The target is the Ig-fold domain of an exo-beta-D-glucosaminidase from Bacteroidales, and the chain used here may be only one domain of the full protein. The binder is a nanobody of 120 residues. Both chains are numbered sequentially from their first residue, so the nanobody numbers do not follow an antibody scheme. Every structure and every verdict on binding below is computed; nothing has been measured at the bench.

Target sequence: MPKAEVEFEYSISNDSEGAEFEVIVHNPTDKIAFFMEFILSDKVSGEPVLPVFWNDNYISLLPGETRILKGTAKDNRAEQMEILMQGYNLDN

Starting design: QVQLQESGGGLVQAGGSLRLSCAASGSISKFNNLDWDRQAPGKQRELVATITRRDVETYADSVKGRFTISRDNAKNTVYLQMNSLKPEDTAVYYCNARKNTGNYGVDDYWGQGTQVTVSS

This is the structural model for those sequences.
């Protein structure tokens, strides 16, 4: 089955009110990357950080496409957070 | 695969400075996060500083303004500049490189740690 290994980078910043995050995801392949989901995760526990709001999620990328997603969380411990990704045909 | 080795720890008086280095056996440019963690005796390991692939730096509140994380991709090395050190900064400091693998998975690689002791 063909895999679409995407590239993604993110930033997480915070203040006393919470954390803001931005994901930049790019499909450099000639395949469609289907049904990608991003979550905010706690590095120590491995559990999802909740509650979160995403301006977009559950996306597919055409070959060569780049997408920017943004979100916020009430938890403000940005250094303890990371963004994890899943998708239907991503490389495992 | 990738091996990490920290150096630069030691004994320093309060108010002093140290620079930690983390040398990697391979490319560090592929990791989504490069982190410094620390663990004091009898305490949980805590995240101290992180730098992303886009060079965005984030710090624990306890070190903000005093510590600076950086990296040199050409030398495959991550640094932690520690200024205005306090006795409560005493801990073993670990370098951690993290790569997202999909399926909500992360491959992470840890160094062996370097001891930092801050005397009062």
């Amino acid at each position: 089955m063909p895999k679409a290994e995407v590239e993604f980078e993110y930033s997480i910043s915070n203040d006393s009110e919470g954390a803001e995050f931005e994901v930049i995801v790019h499909n450099p392949t000639d395949k469609i990357a289907f049904f990608m989901e991003f979550i905010l995760s706690d590095k120590v526990s491995g559990e999802p950080v909740l509650p979160v709001f995403w301006n977009d999620n559950y996306i597919s990328l055409l070959p060569g496409e780049t997408r920017i997603l943004k979100g916020t969380a009430k938890d403000n411990r940005a250094e303890q957070m990371e963004i994890l990704m899943q998708g239907y045909n991503l490389d495992n | 695969q990738v091996q990490l080795q920290e150096s630069g720890g030691g004994l320093v008086q309060a108010g002093g400075s140290l620079r930690l280095s983390c040398a990697a056996s391979g490319s560090i440019s592929k990791f989504n996060n490069l982190d410094w963690d620390r663990q004091a005796p009898g305490k949980q390991r805590e995240l101290v500083a992180t730098i992303t692939r886009r060079d965005v730096e984030t710090y624990a509140d306890s070190v903000k303004g005093r510590f600076t994380i950086s990296r040199d991709n050409a030398k495959n090395t991550v640094y932690l500049q520690m200024n205005s050190l306090k006795p409560e900064d005493t801990a073993v400091y670990y370098c951690n490189a993290r790569k997202n693998t999909g399926n909500y998975g992360v491959d992470d690689y840890w160094g062996q740690g370097t001891q930092v002791t801050v005397s009062s």

In its modelled pose, the starting nanobody uses all three CDRs. CDR3 lies against the target strand that runs through L84, M85 and Q86. Here the binder's Y104 pairs backbone to backbone with M85, packs on its neighbours and hydrogen-bonds to the target's E37. The binder's N100 sits nearby, packing on F8 and L84 and hydrogen-bonding to the backbone of I83. CDR2 covers a second strand, with T52 and T58 reaching the backbone of the target's Y10 and I12, while R53 and R54 lie over E9. In CDR1, N33 hydrogen-bonds to the target's Y10 and D35 forms a salt bridge with K43. The patch is mixed: greasy side chains such as F8 and L84 sit among many acids, with K43 as a lone nearby base.

The first round makes one substitution in CDR3, N to F at position 100. The variant is expected to be a much weaker binder, and the starting design remains the working design. N100 packs on the target's F8 and L84 and hydrogen-bonds to the backbone of I83. With F100 the model settles on no reliable placement, so there are no new contacts to read. Phenylalanine could suit the greasy neighbours, but it cannot replace the side-chain hydrogen bond, which is probably part of the problem.

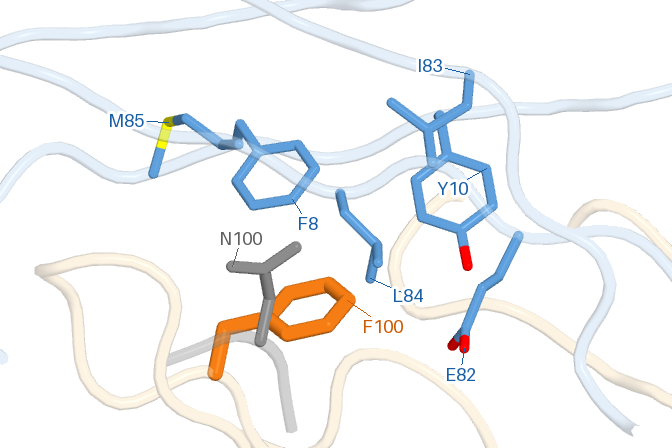
N to F at position 100, with the old side chain in gray, the new one in orange and the target's F8, Y10, E82, I83, L84 and M85 in blue, the variant laid onto the earlier pose. These views use one predicted model apiece and draw its polar contacts as dashes; a bond that most other predictions lack is treated as absent in the text.

The next round combines D to W at position 35 in CDR1 with N to F at position 100. This pair is predicted to destabilize the complex severely, and the working design stands. D35 forms a salt bridge with the target's K43, and N100 makes the contacts just described; neither replacement can be placed with confidence. Tryptophan has no charge to offer K43, a likely cost, but F100 is already damaging without it, so the share due to W35 stays unknown.

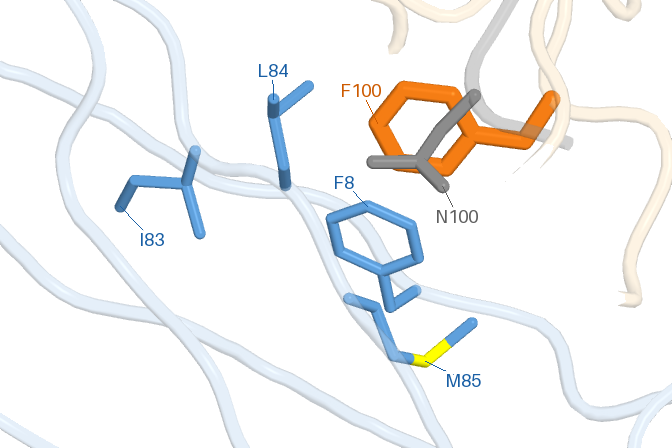
N to F at position 100, laid onto the earlier pose, with the target's F8, I83, L84 and M85.

Two CDR3 substitutions follow: Y to F at position 104 and V to T at position 106. In the prediction this variant comes out level with the working design, which is kept. F104 loses the hydrogen bond to the target's E37 but keeps the packing on E37, I39, L84, M85 and Q86, as well as the backbone pairing with M85. T106 makes only slight contact with E82 and L84, where V106 packed on L84. Elsewhere, the binder's R54 gains a salt bridge with E22. The aromatic ring at 104 seems to matter more than its hydroxyl, though the gains elsewhere may hide a small loss.

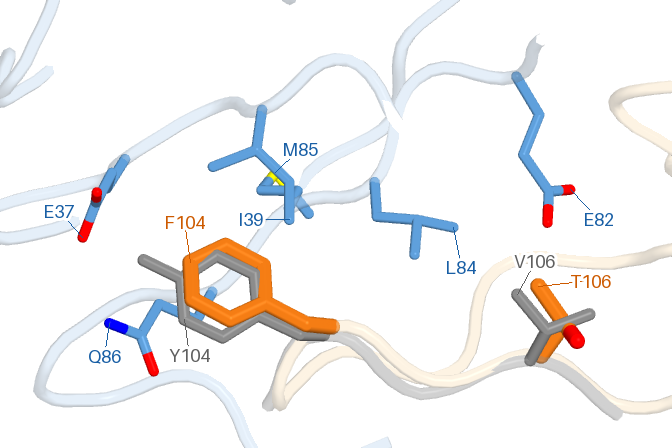
Y to F at position 104 and V to T at position 106, with the target's E37, I39, E82, L84, M85 and Q86.

The round after that joins N to A at position 33 in CDR1 with G to R at position 105 in CDR3. It falls far behind in the prediction, and the working design does not change. N33 hydrogen-bonds to the target's Y10, while G105 only grazes L84. The model cannot place either new side chain reliably. Alanine has no polar group with which to keep the bond to Y10, which may explain part of the drop, but the pair does not show which substitution is responsible.

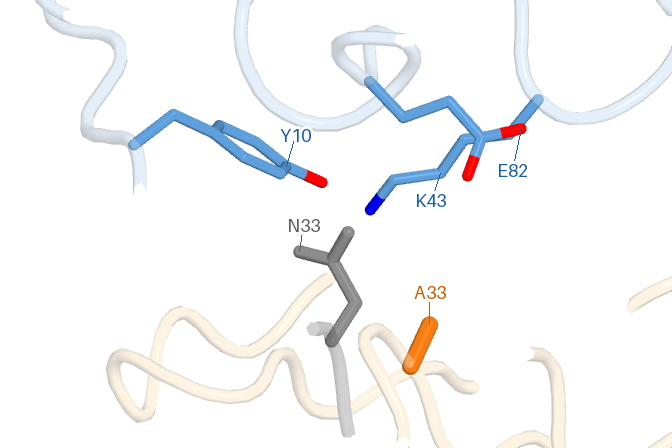
N to A at position 33, with the target's Y10, K43 and E82.

Now T to N at position 58 in CDR2 is paired with G to Y at position 102 in CDR3. The double variant is expected to be a stronger binder by a plain margin, and it becomes the working design. N58 repeats the contacts of T58: a hydrogen bond to the backbone of the target's I12 and packing on A78 and E79. Position 102 changes much more. G102 scarcely meets M85, whereas Y102 packs on M85, L90, D91 and N92 and hydrogen-bonds to the backbone of D91. The binder's N33 also picks up contact with K43. The new contacts point towards the large, aromatic and still polar tyrosine, but the two substitutions have not been separated.

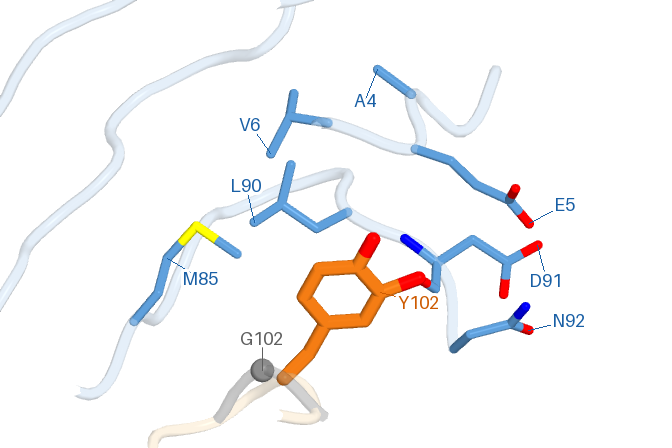
G to Y at position 102, with the target's A4, E5, V6, M85, L90, D91 and N92.

In CDR2, R to H at position 53 is tried together with N to I at position 58. The pair is predicted to be a far weaker binder and is not carried forward. R53 packs on the target's E9, and N58 holds the backbone of I12 while packing on A78 and E79. No dependable pose emerges for H53 or I58. Isoleucine is greasy and cannot make the hydrogen bond that both T58 and N58 make, so it is a reasonable suspect, although H53 may contribute.

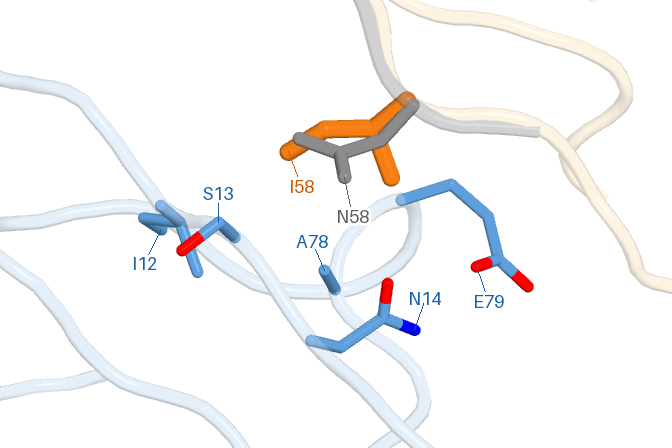
N to I at position 58, laid onto the earlier pose, with the target's I12, S13, N14, A78 and E79.

The following round makes a single substitution, Y to F at position 102. It is predicted to destabilize the complex by a wide margin, and Y102 stays. The tyrosine packs on the target's M85, L90, D91 and N92 and hydrogen-bonds to the backbone of D91; F102 gets no trustworthy placement. The two side chains differ only by a hydroxyl, so losing that polar group is the natural explanation, though the fall looks large for a single hydrogen bond.

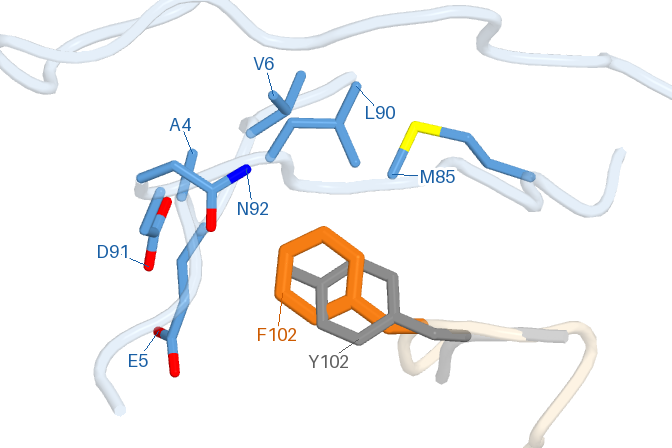
Y to F at position 102, with the target's A4, E5, V6, M85, L90, D91 and N92.

Further along CDR3, Y to V at position 104 is combined with V to R at position 106. The result lands far behind the working design, which is retained. Y104 spreads over the target's E37, I39, L84, M85 and Q86, and V106 packs on L84. Neither V104 nor R106 can be positioned with confidence. Valine is much smaller than tyrosine and has no ring, so it probably leaves much of that surface uncovered, but a charged arginine beside L84 could also do harm.

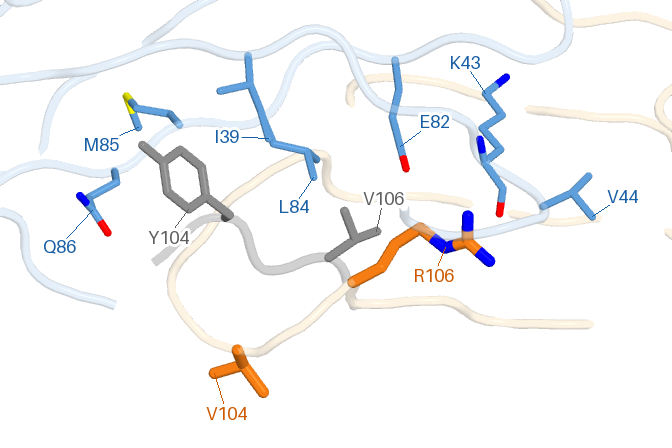
Y to V at position 104 and V to R at position 106, laid onto the earlier pose, with the target's I39, K43, V44, E82, L84, M85 and Q86.

This round takes N to I at position 33 along with N to R at position 100. The variant is expected to bind much more weakly, so both asparagines remain. In the working design N33 hydrogen-bonds to the target's Y10 and K43, and N100 packs on F8. The model offers no firm position for I33 or R100. Isoleucine gives up the polar contacts at 33, and a long charged side chain may sit poorly against F8; the two effects cannot be told apart.

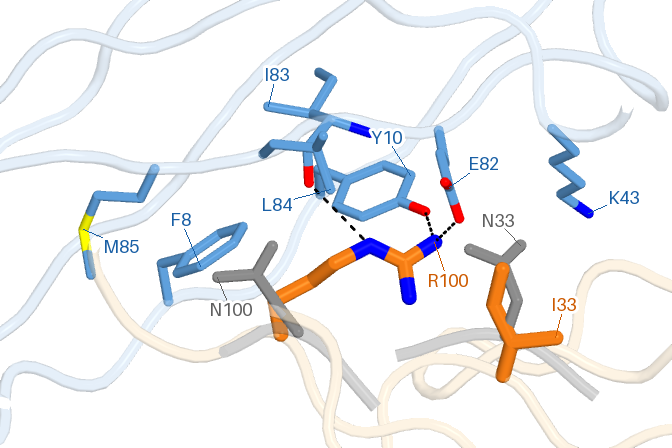
N to R at position 100 and N to I at position 33, with the target's F8, Y10, K43, E82, I83, L84 and M85.

Two tyrosines change next: Y to F at position 59 in CDR2 and Y to F at position 102. The pair is predicted to destabilize the complex heavily, and the working design holds. Y59 has only a glancing contact with the target's E79, while Y102 carries the broad contact around M85 and L90. Neither phenylalanine is placed reliably. F102 is enough by itself to cause a drop of this kind, so the round says little about position 59.

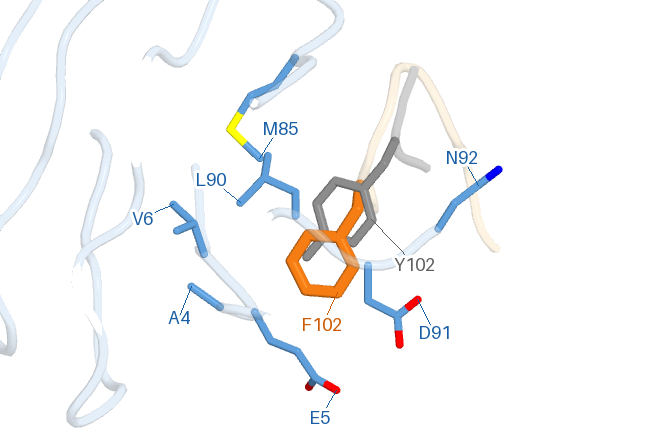
Y to F at position 102, with the target's A4, E5, V6, M85, L90, D91 and N92.

Another pair links CDR1 and CDR3: N to V at position 33 and Y to W at position 104. It trails the working design by a long way in the prediction and is dropped. N33 has its polar contacts with the target's Y10 and K43, and Y104 its hydrogen bond to E37 and wide packing. Both are lost from view, since the new side chains have no confident placement. W104 keeps an aromatic ring but is bulkier, and V33 is greasy where a polar group sat. Either could be at fault.

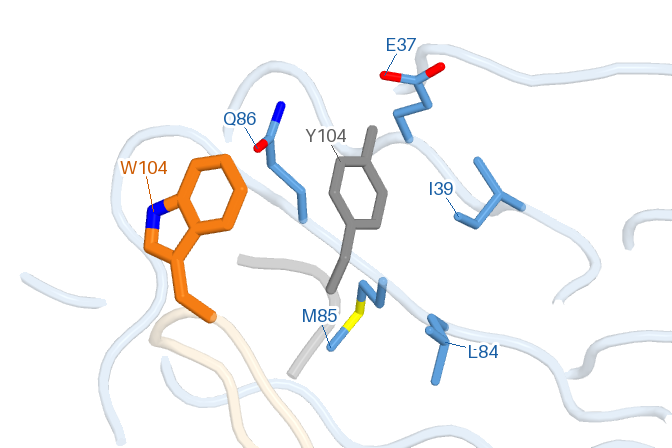
Y to W at position 104, laid onto the earlier pose, with the target's E37, I39, L84, M85 and Q86.

Here N to Q at position 58 accompanies Y to F at position 102. The variant is expected to be a far weaker binder, and nothing is carried forward. N58 hydrogen-bonds to the backbone of the target's I12 and packs on A78 and E79, and neither Q58 nor F102 finds a reliable place. Because F102 fares just as badly without company, the longer glutamine cannot be judged from this result.

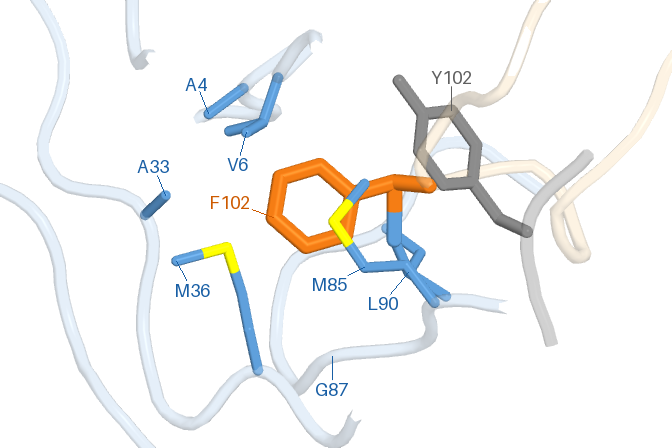
Y to F at position 102, with the target's A4, V6, A33, M36, M85, G87 and L90.

A single CDR3 substitution comes next, N to T at position 103. The prediction puts it far behind, and N103 is kept. The binder's N103 pairs with the target's M85 through its backbone, and no confident pose survives the change to T103. Threonine has the same backbone groups, so the contacts alone do not explain the size of the loss. One possibility is that its different side-chain shape disturbs the loop.

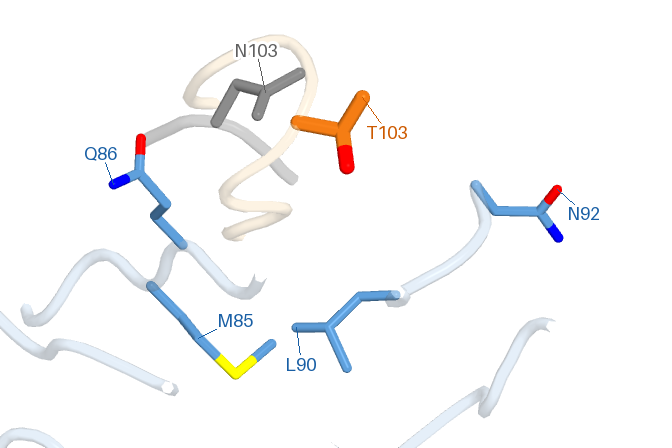
N to T at position 103, laid onto the earlier pose, with the target's M85, Q86, L90 and N92.

In CDR2, the next substitution is Y to E at position 59. The predicted binding is essentially unchanged, and the working design stays as it is. Y59 only brushes the target's E79, and E59 does the same, while the binder's N33 loses its packing on K43. Placing an acid near another acid offers no obvious attraction, but the contact is so light that the side chain seems to matter little.

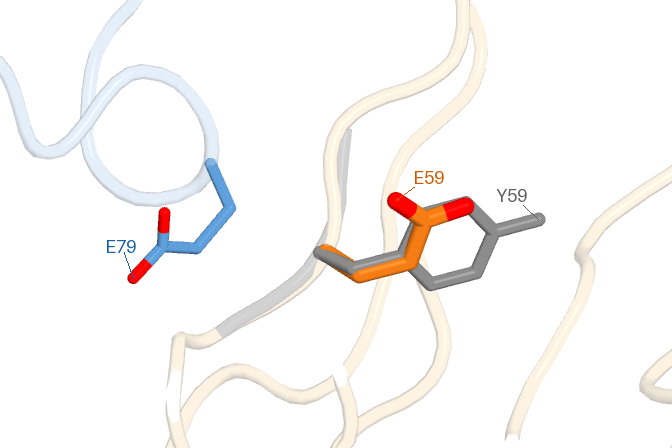
Y to E at position 59, with the target's E79.

Position 33 returns with a single substitution, N to S. This variant is predicted to stabilize the complex, a plain improvement, and S33 enters the working design. The contacts do not explain it: N33 hydrogen-bonds to the target's Y10 and K43 and packs on K43, whereas S33 touches both only lightly. Serine is smaller yet still polar, so a more relaxed fit is possible, but that is no more than a guess.

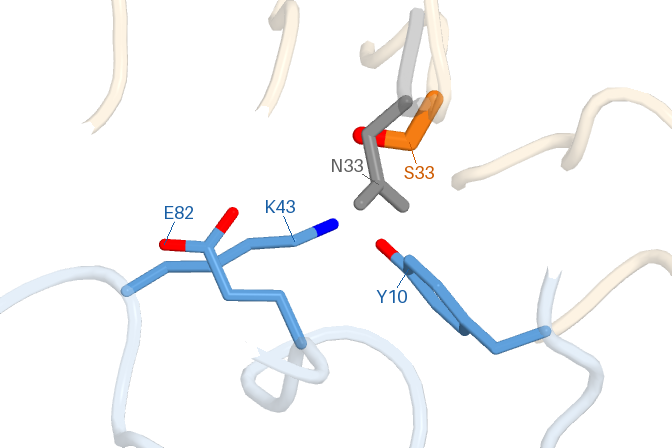
N to S at position 33, with the target's Y10, K43 and E82.

The next round combines V to T at position 56 in CDR2 with N to H at position 100 in CDR3. It comes out about even with the working design and is not adopted. T56 packs on the target's S11 as V56 did. H100 keeps the hydrogen bonds to E82 and to the backbone of I83, and adds packing on Y10 and E82. The binder's R53 also gains a salt bridge with E9. Histidine is polar as well as aromatic, which may be why it is tolerated here, yet the added contacts bring no predicted gain.

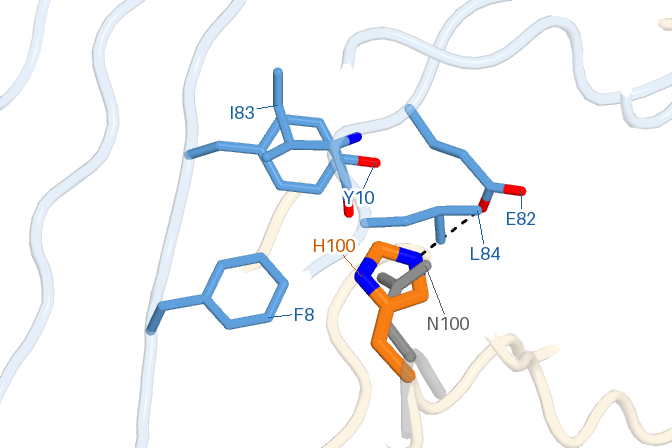
N to H at position 100, with the target's F8, Y10, E82, I83 and L84.

V to T at position 56 appears again, this time with G to R at position 105. The pair comes out ahead in the prediction by a plain margin and becomes the working design. T56 still packs on the target's S11, and the binder's T52 gains a hydrogen bond to the backbone of Y10. R105 makes no lasting contact with the target, where G105 had brushed L84. A polar threonine is a sensible neighbour for S11, but the contacts do not account for the gain, and neither substitution can claim it.

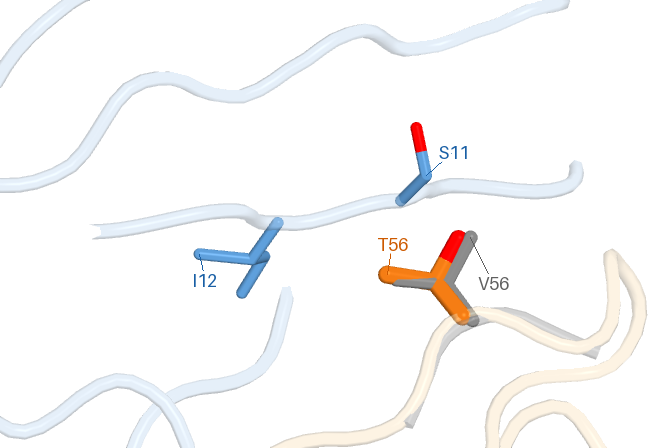
V to T at position 56, with the target's S11 and I12.

Two neighbours in CDR2 change in the following round: T to S at position 52 and R to S at position 53. The predicted strength stays about where it was, so T52 and R53 are retained. S52 keeps the hydrogen bond to the backbone of the target's Y10 but loses the packing on it. S53 still packs on E9 but, having no charge, gives up the salt bridge. The binder's L47 also loses its packing on Q80. Apparently the interface can spare these contacts, at least when both change together.

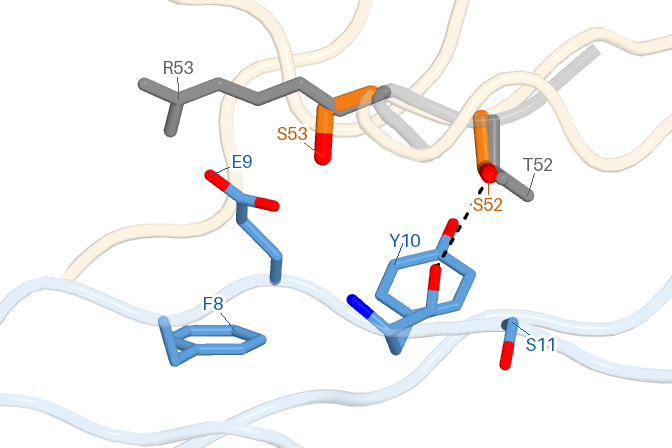
R to S at position 53 and T to S at position 52, with the target's F8, E9, Y10 and S11.

The best design overall is therefore the one carrying S33, T56, N58, Y102 and R105. It is expected to be a far stronger binder than the starting nanobody, and its modelled interface is confident. In that model Y102 packs on the target's E5, M85 and L90 and hydrogen-bonds to the backbone of V6, while R54 reaches E22.

Final design: QVQLQESGGGLVQAGGSLRLSCAASGSISKFNSLDWDRQAPGKQRELVATITRRDTENYADSVKGRFTISRDNAKNTVYLQMNSLKPEDTAVYYCNARKNTYNYRVDDYWGQGTQVTVSS

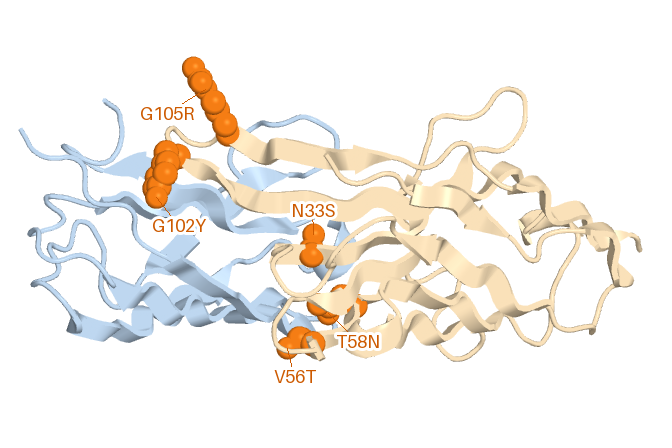
The whole final complex, with the target in pale blue, the binder in pale orange and the side chains that differ from the start shown as orange spheres.

Taken together, the predictions favor a binder whose CDR3 lies along the target's L84, M85 and Q86 and offers side chains that are both greasy and polar. Position 102 gives the clearest lesson. Tyrosine arrives with a predicted gain, and removing only its hydroxyl is heavily penalized, so a large aromatic with a polar tip suits the area around M85 and L90. Position 104 favors an aromatic of about tyrosine's size; phenylalanine holds level, while valine and tryptophan appear only in poor pairs. Position 100 wants a polar side chain that can reach the backbone of I83: asparagine serves, histidine looks tolerable, phenylalanine is strongly disfavored, and arginine is doubtful. At 103, asparagine is best left alone.

In CDR1, position 33 favors a small polar residue, serine over asparagine. Alanine, valine and isoleucine all do badly there, though always with a partner that may share the blame. An acid at 35 makes sense opposite K43, but no round tests it by itself. In CDR2, position 58 should keep a polar side chain that can bond to the backbone of I12; isoleucine is suspect, and whether asparagine improves on threonine is unresolved. Threonine at 56 and arginine at 105 are favored as a pair, without a clear reason. Positions 52, 53 and 59 look more forgiving. The arginines at 53 and 54 match the acids E9 and E22, yet the salt bridge from 53 appears dispensable. What to avoid, above all, is trading a hydrogen-bonding side chain for a purely greasy one where it meets the target's backbone.